# Swaps in a nanobody against a ribosomal subunit interface protein

The target is a ribosomal subunit interface protein from the Bacteroidota/Chlorobiota group, or possibly one domain of it.

Target sequence: MTILFNTDKNITVSEKFDASLTTLITNELTRFTDHITRLEVHISDENGSKEGPNDKRCMIEARLEGLQPIAVTGQGDSTEHAVKGAVAKLKAALDTVVGKLKSH

Starting nanobody, numbered sequentially rather than by an antibody scheme: QVQLQESGGGLVQPGGSLRLSCAASGSILNIYVVGWYRQAPGKQREPVAISIGLRFLLYAEPVKGRFTISRDNAQNKVYLQMNSLKPEDTAVYYCWLFNLNEGTESWGQGTQVTVSS

Co-folded model of the target and the binder:
Amino acid sequence: MTILFNTDKNITVSEKFDASLTTLITNELTRFTDHITRLEVHISDENGSKEGPNDKRCMIEARLEGLQPIAVTGQGDSTEHAVKGAVAKLKAALDTVVGKLKSH
Amino acid sequence: QVQLQESGGGLVQPGGSLRLSCAASGSILNIYVVGWYRQAPGKQREPVAISIGLRFLLYAEPVKGRFTISRDNAQNKVYLQMNSLKPEDTAVYYCWLFNLNEGTESWGQGTQVTVSS
């Protein structure tokens, strides 16, 4: 699974922060890493240069082999919270589908 | 609302095979989660096979090893190959889609499969 980060020009990122987000995403999606070939993580500042609550947005485009990307979004007061939100949505949706055959 | 159309059902002897086909109306360019359910007379509808993407395949225990779900991305179709059919496989079979972004389901009209001597 390849993970690529894209951010708005108003957001400063570091190699250490990228490694931390990569670890978080990989751990949350462990069951699906063999089926996801590529994740593109887009991080933006909804208030631009202004400060405020819920001013970060994350959009994840997940590519499964042989299909067009699926997109989910998360929002939060920090880059990390926005990423966690988007990853949680993707994981929950996939877990719900798997659970349909595991219940009963 | 997406419309789904199943075909390929019918009457077959025990031990026989059928291939069900499902075609969607309208544009479904990003179908990640597809599946088949069935409903026998007097029973609740139950999942039979689910595909997440191309390679993550899930099967109900009674059909494991006998049924195979597949898809044809060029024709935008989903298939269920049913081998070694048994009388207990007699049911109406429904094509099913799950939208991962919205958490919503779409269902076909159903096709009857009858396995009897």

All structures and binding outcomes here come from computed models of the complex, not from measurements.

Trial 1. With I52F in CDR2 and N101M in CDR3, the modelled interface deteriorates relative to the starting design. Neither nanobody can be placed reliably on the target, so no contacts explain the difference. Both swaps are dropped.

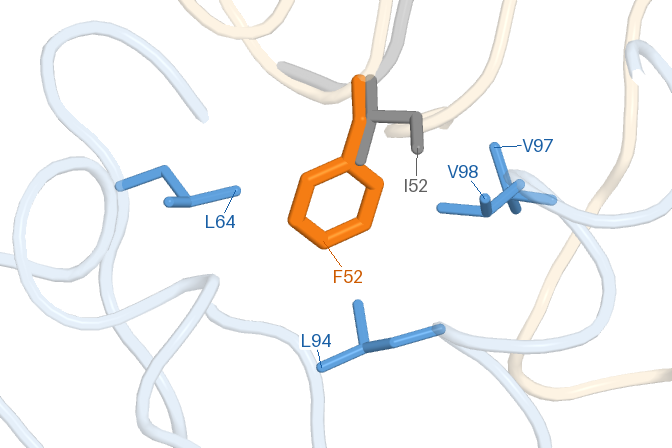
I52F near target Leu64, Leu94, Val97 and Val98, with the old side chain gray, the new one orange and the target residues blue. Dashes in these pictures mark polar contacts in a single prediction; a bond that most other predictions lack is treated as absent in the text.

Trial 2. F98Y in CDR3 is predicted to be beneficial. The nanobody now takes up a defined position, with its Tyr98 against Val97 and Lys100 on a target helix. The ring presumably covers their aliphatic surface, while the added hydroxyl may suit the polar surroundings of the lysine. This becomes the best design so far.

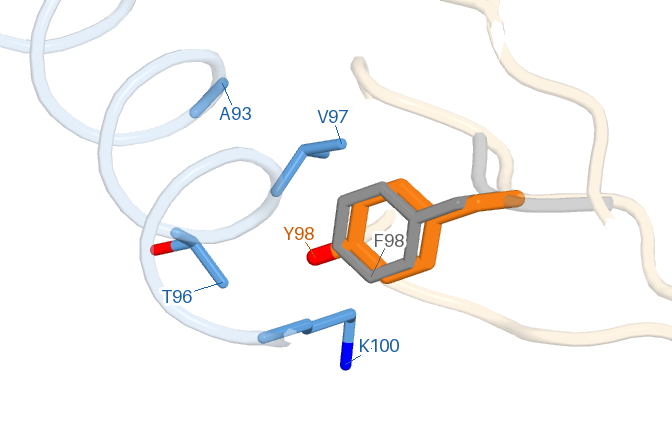
F98Y with target Ala93, Thr96, Val97 and Lys100.

Trial 3. Y98V, at the same position, makes predicted binding much weaker. The tyrosine rests on target Val97 and Lys100, whereas the valine variant has no reliable placement. A short, branched side chain probably cannot span the same surface, and the binder keeps Tyr98.

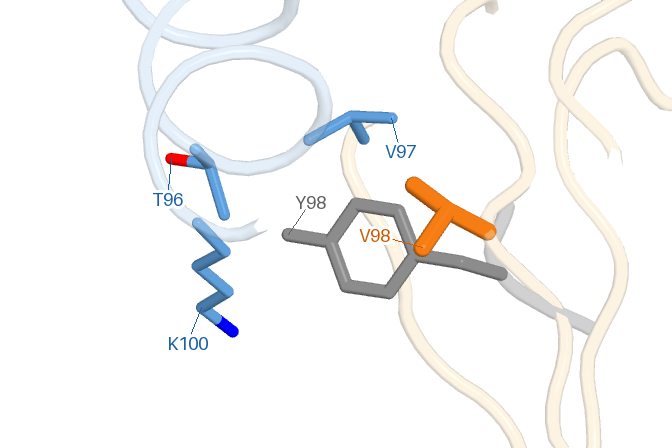
Y98V beside target Thr96, Val97 and Lys100.

Trial 4. Y32N in CDR1 comes with N101G in CDR3, and the modelled interaction gets stronger. Binder Asn32 retains the tyrosine's hydrogen bond to the backbone of target Gln68 and its packing against Leu64, Leu67 and Ile70. It gives up the bond to the target's Ala62 backbone and the packing against Gln68 and Pro69. Binder Asn101 only grazes target Ile70, Ala71 and Val72, and glycine grazes just Ile70. These losses do not explain the gain, though glycine may let the loop settle more easily. Both swaps are carried forward.

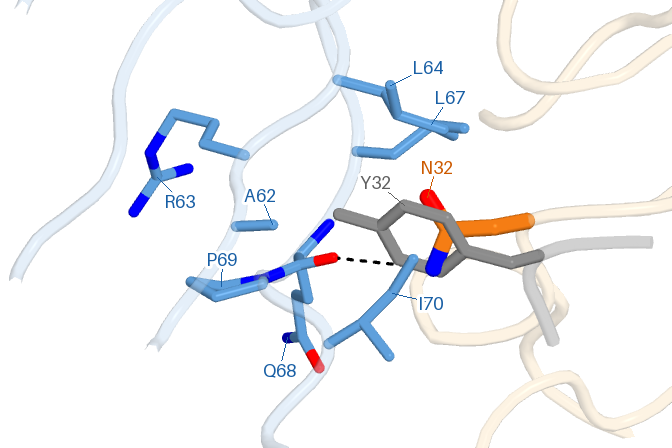
Y32N among target Ala62, Leu64, Leu67, Gln68, Pro69 and Ile70.

Trial 5. Together, I31R and Y98R are predicted to be strongly deleterious. Beforehand, binder Ile31 merely brushes target Leu67 and binder Tyr98 lies on target Val97 and Lys100; afterwards the docking is uncertain. Trading the ring for a positive charge beside a lysine is a plausible cause, although the other arginine could contribute. Neither is kept.

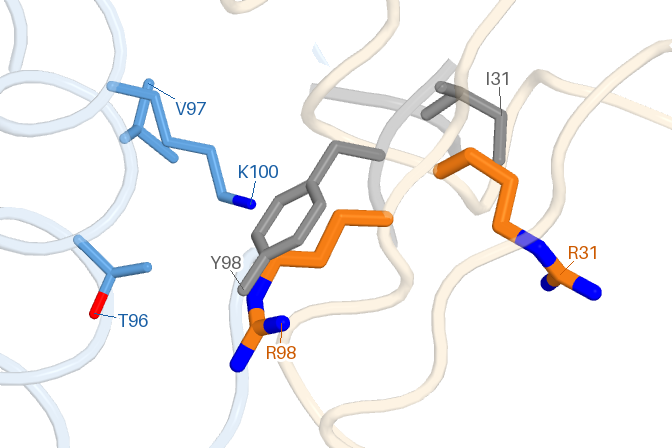
Y98R and I31R, shown with target Thr96, Val97 and Lys100.

Trial 6. After L58F in CDR2, the modelled interface deteriorates sharply. The binder's leucine fits against Val98 and Leu101 on the target helix, and with phenylalanine the complex is no longer well defined. Both side chains are hydrophobic, so the size or flatness of the ring is the likely problem. The leucine stays.

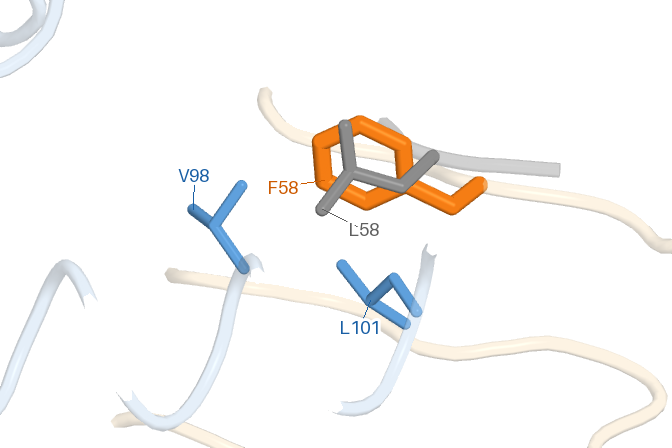
L58F next to target Val98 and Leu101.

Trial 7. Combining I50T with L100I leaves predicted binding far weaker. In the best design so far, binder Ile50 meets target Leu101, and binder Leu100 sits against target Ile70, Ala93 and Leu94. The variant finds no convincing position and is discarded. Threonine removes hydrophobic surface and isoleucine moves a branch closer to the backbone, and either could spoil the fit.

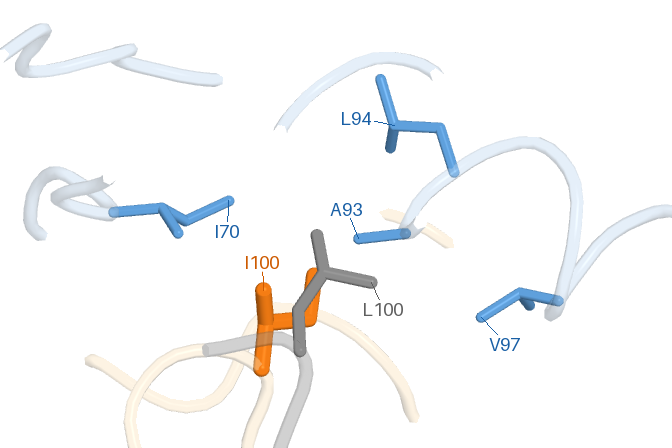
L100I laid onto the earlier design's pose, with target Ile70, Ala93, Leu94 and Val97.

Trial 8. V33Y and L54W make the modelled interaction much weaker. Binder Val33 normally contacts target Val97, and binder Leu54 lies along target Glu65 and Leu67. With both enlarged to aromatics, the nanobody cannot be docked with confidence, perhaps because one or both rings lack room. The pair is dropped.

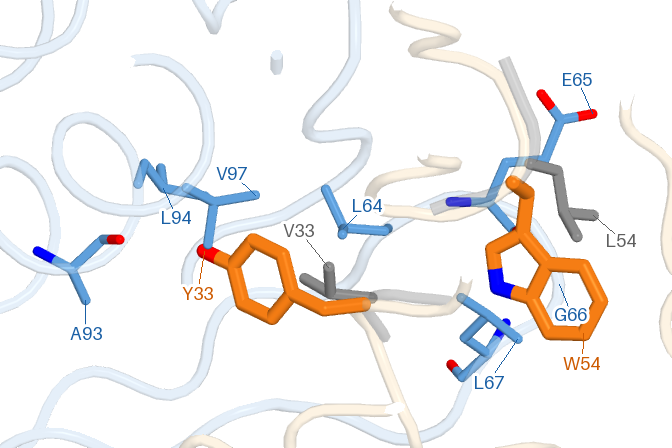
V33Y and L54W laid onto the earlier design's pose, near target Glu65, Leu67, Leu94 and Val97.

Trial 9. Pairing L29H with I52F is predicted to be highly deleterious. Binder Leu29 lies against target Gln68 and shares a main-chain hydrogen bond with it, while binder Ile52 contacts target Val97. The variant has no trustworthy placement and is set aside. As in trial 1, phenylalanine at binder position 52 accompanies a setback, but neither trial separates it from its partner swap.

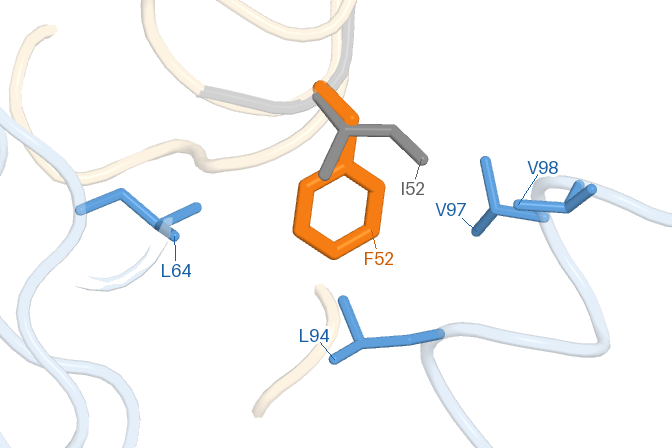
I52F laid onto the earlier design's pose, with target Leu64, Leu94, Val97 and Val98.

Trial 10. I52L alone is predicted to be neutral. Where isoleucine contacts target Val97, leucine reaches Phe32 and Leu94 instead. Meanwhile binder Pro47 loses its packing with target His104, and binder Leu100 with target Leu94, so gains and losses may cancel. The best design so far keeps its isoleucine.

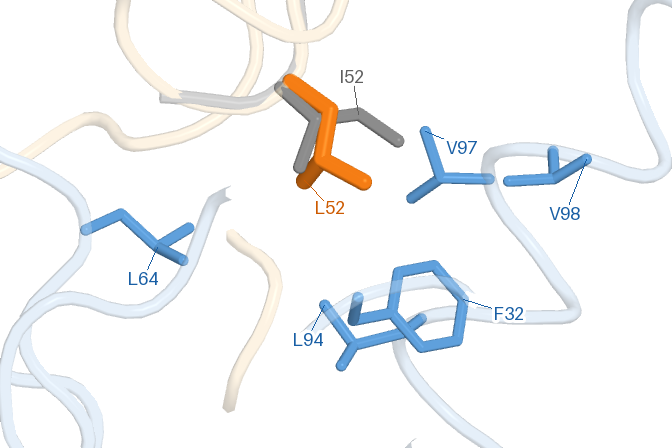
I52L among target Phe32, Leu64, Leu94, Val97 and Val98.

Trial 11. With I28E and the reversion N32Y, the modelled interface improves. Binder Glu28 lightly touches target Gln68, where isoleucine had no consistent partner. The restored Tyr32 only skims target Leu67, without the asparagine's packing or hydrogen bond. The backbone pairing with target Gln68 shifts from binder Leu29 to Asn30, and binder Ile31 now leans on that glutamine. Binder Leu54 gains a main-chain hydrogen bond with target Glu65, while it and binder Arg71 stop packing against target Leu67. The benefit may therefore come from a reseating along this target loop. Both swaps are kept.

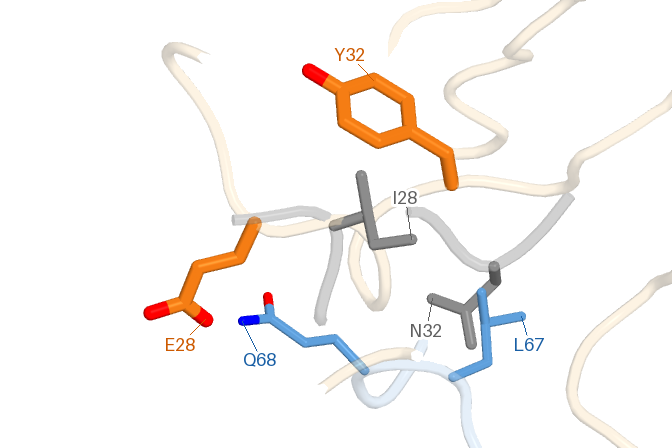
N32Y and I28E with target Leu67 and Gln68, the old binder laid onto the new pose.

Trial 12. N30T, I52L, G53S and G103R go in together, and predicted binding is stronger. Binder Thr30 preserves the backbone pairing and packing with target Gln68 and adds a hydrogen bond to it, as does binder Glu28. Binder Leu52 keeps target Val97 and extends to Phe32, Leu64 and Leu94, a hydrophobic cluster well suited to leucine. Binder Ser53 settles against target Leu64, where glycine only skimmed the adjoining loop, and binder position 103 still has no consistent contact. Elsewhere, binder Ile50 trades target Val97 for Lys100 and binder Leu100 regains target Leu94, while binder Ile31 and Val33 loosen their packing. Since I52L alone was neutral in an earlier background, it may need the surrounding changes. All four swaps are carried forward.

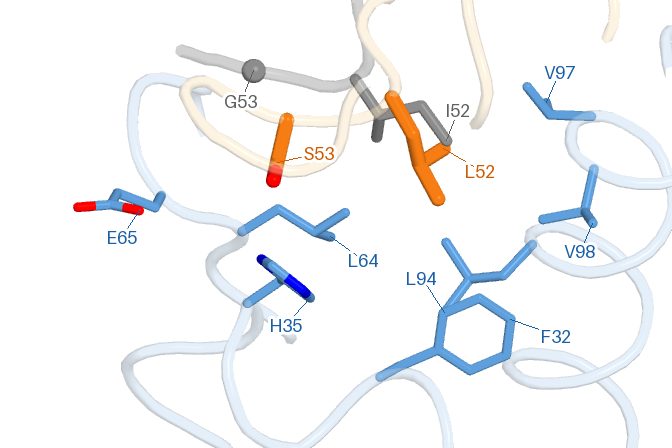
I52L and G53S with target Phe32, His35, Leu64, Glu65, Leu94 and Val97.

Trial 13. The reversion S53G makes the modelled interaction weaker. Glycine exchanges the serine's packing against target Leu64 for glancing contacts with Glu65, Gly66 and Leu67. Binder Leu52 also loses target Phe32 and Leu94, and binder Thr30 stops packing against target Gln68. New packing by binder Val33, Leu54 and Phe56 apparently does not compensate. This isolates a contribution from the serine, which stays; it may steady CDR2 so that the neighbouring leucine sits properly.

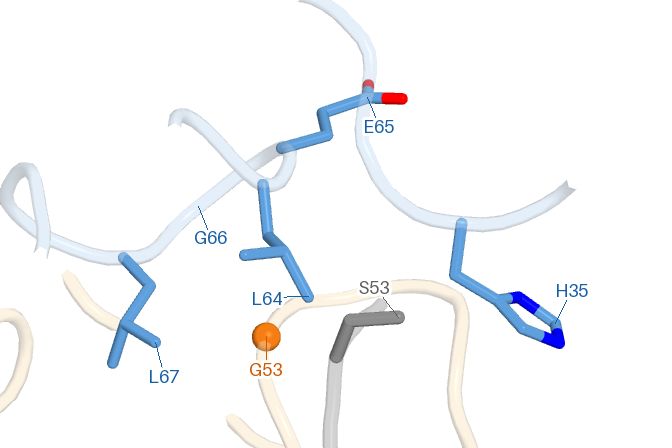
S53G beside target His35, Leu64, Glu65, Gly66 and Leu67.

Trial 14. G101L leaves predicted binding about the same. The new leucine rests on target Ile70, which glycine hardly reaches, but binder Leu100 loses that same partner. Binder Thr30 and Tyr98 gain packing with target Leu67 and Lys100 respectively, while binder Leu52 loses target Leu64. The swap seems mostly to redistribute contacts and is not kept.

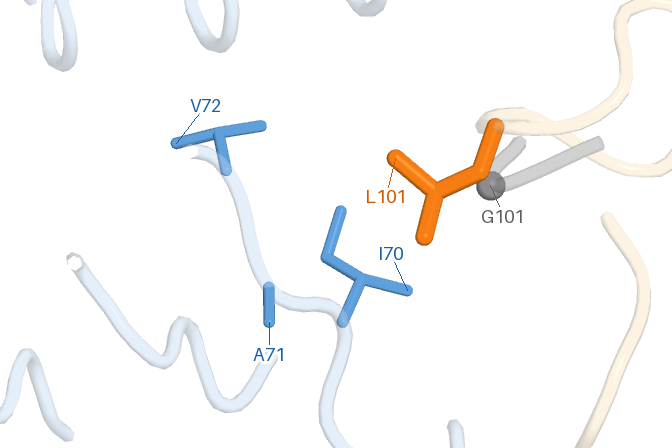
G101L alongside target Ile70, Ala71 and Val72.

Trial 15. When CDR1 takes E28L, T30N, I31Y and V33A, the modelled interface deteriorates. Binder Leu28 and Asn30 lack the side-chain hydrogen bonds that glutamate and threonine make to target Gln68, although the backbone pairing survives. Binder Tyr31 and Ala33 pack more closely than their predecessors on target Gln68 and Val97 respectively, and binder Ser53 and Arg103 pick up target Leu67 and Ala93. The lost polar contacts may outweigh this extra packing, though no single swap can be blamed. None is kept.

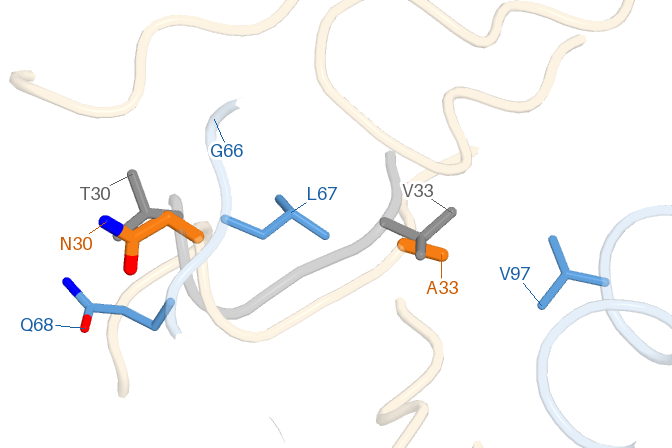
T30N and V33A with target Gly66, Leu67, Gln68 and Val97.

Trial 16. With Y32K and L100Y, predicted binding is far weaker. Binder Tyr32 only brushes target Leu67, whereas binder Leu100 nestles among target Ile70, Ala93 and Leu94. The variant has no dependable docking and is discarded. Tyrosine may be too bulky and polar for the leucine's site, but a lysine near hydrophobic surface could also be costly.

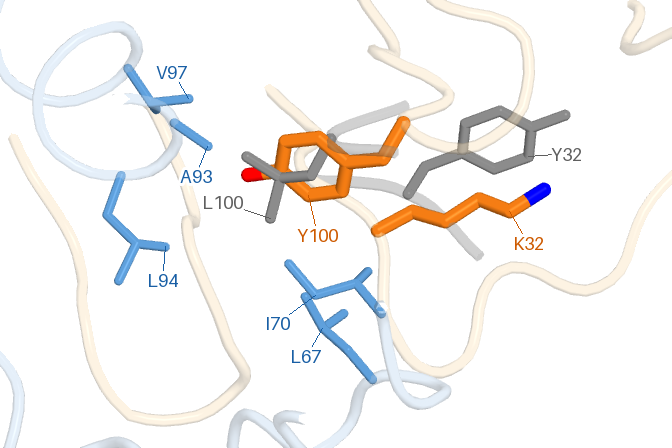
L100Y and Y32K laid onto the earlier design's pose, with target Leu67, Ile70, Ala93, Leu94 and Val97.

The best design overall comes from trial 12 and differs from the start by I28E, N30T, I52L, G53S, F98Y, N101G and G103R. Its interface is confidently modelled, and its predicted binding is far stronger than that of the starting nanobody.

Final sequence: QVQLQESGGGLVQPGGSLRLSCAASGSELTIYVVGWYRQAPGKQREPVAISLSLRFLLYAEPVKGRFTISRDNAQNKVYLQMNSLKPEDTAVYYCWLYNLGERTESWGQGTQVTVSS

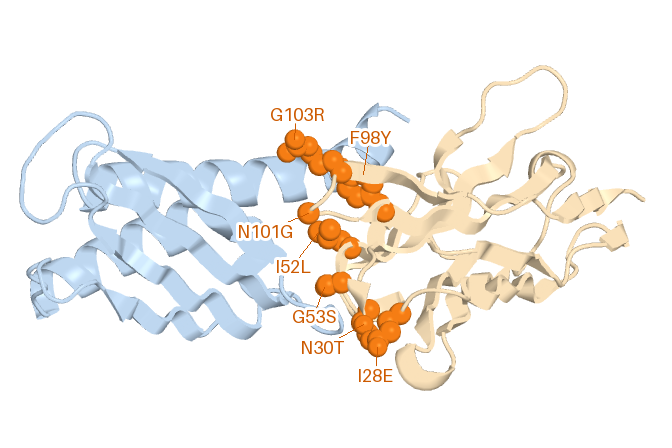
The whole final complex, with the target pale blue, the binder pale orange and the side chains that differ from the start as orange spheres.

The predictions favor a binder that covers the target's hydrophobic surface with well-fitted aliphatic side chains. Binder Leu52 sits among target Phe32, Leu64, Leu94 and Val97, with serine preferred over glycine beside it at position 53. Binder Leu100 covers target Ile70, Ala93 and Leu94, while binder Pro47, Ile50 and Leu58 gather around target Leu101. Aromatics have particular places: tyrosine is preferred at binder position 98, over target Val97, and binder Phe56 meets target Phe32 and His35.

Along the target loop from Glu65 to Gln68, the models favor hydrogen bonding, through the backbone at binder positions 30 and 54 and through polar side chains such as the binder's Glu28 and Thr30. Salt bridges from binder Arg55 to target Glu65 and from binder Glu105 to target Lys100 also appear, though no swap tests them. The predictions argue most directly against valine at binder position 98, phenylalanine at 58 and glycine at 53. More tentatively, because those swaps came in combination, they discourage arginine at 98, threonine at 50, isoleucine at 100 and large rings at 33, 52, 54 or 100.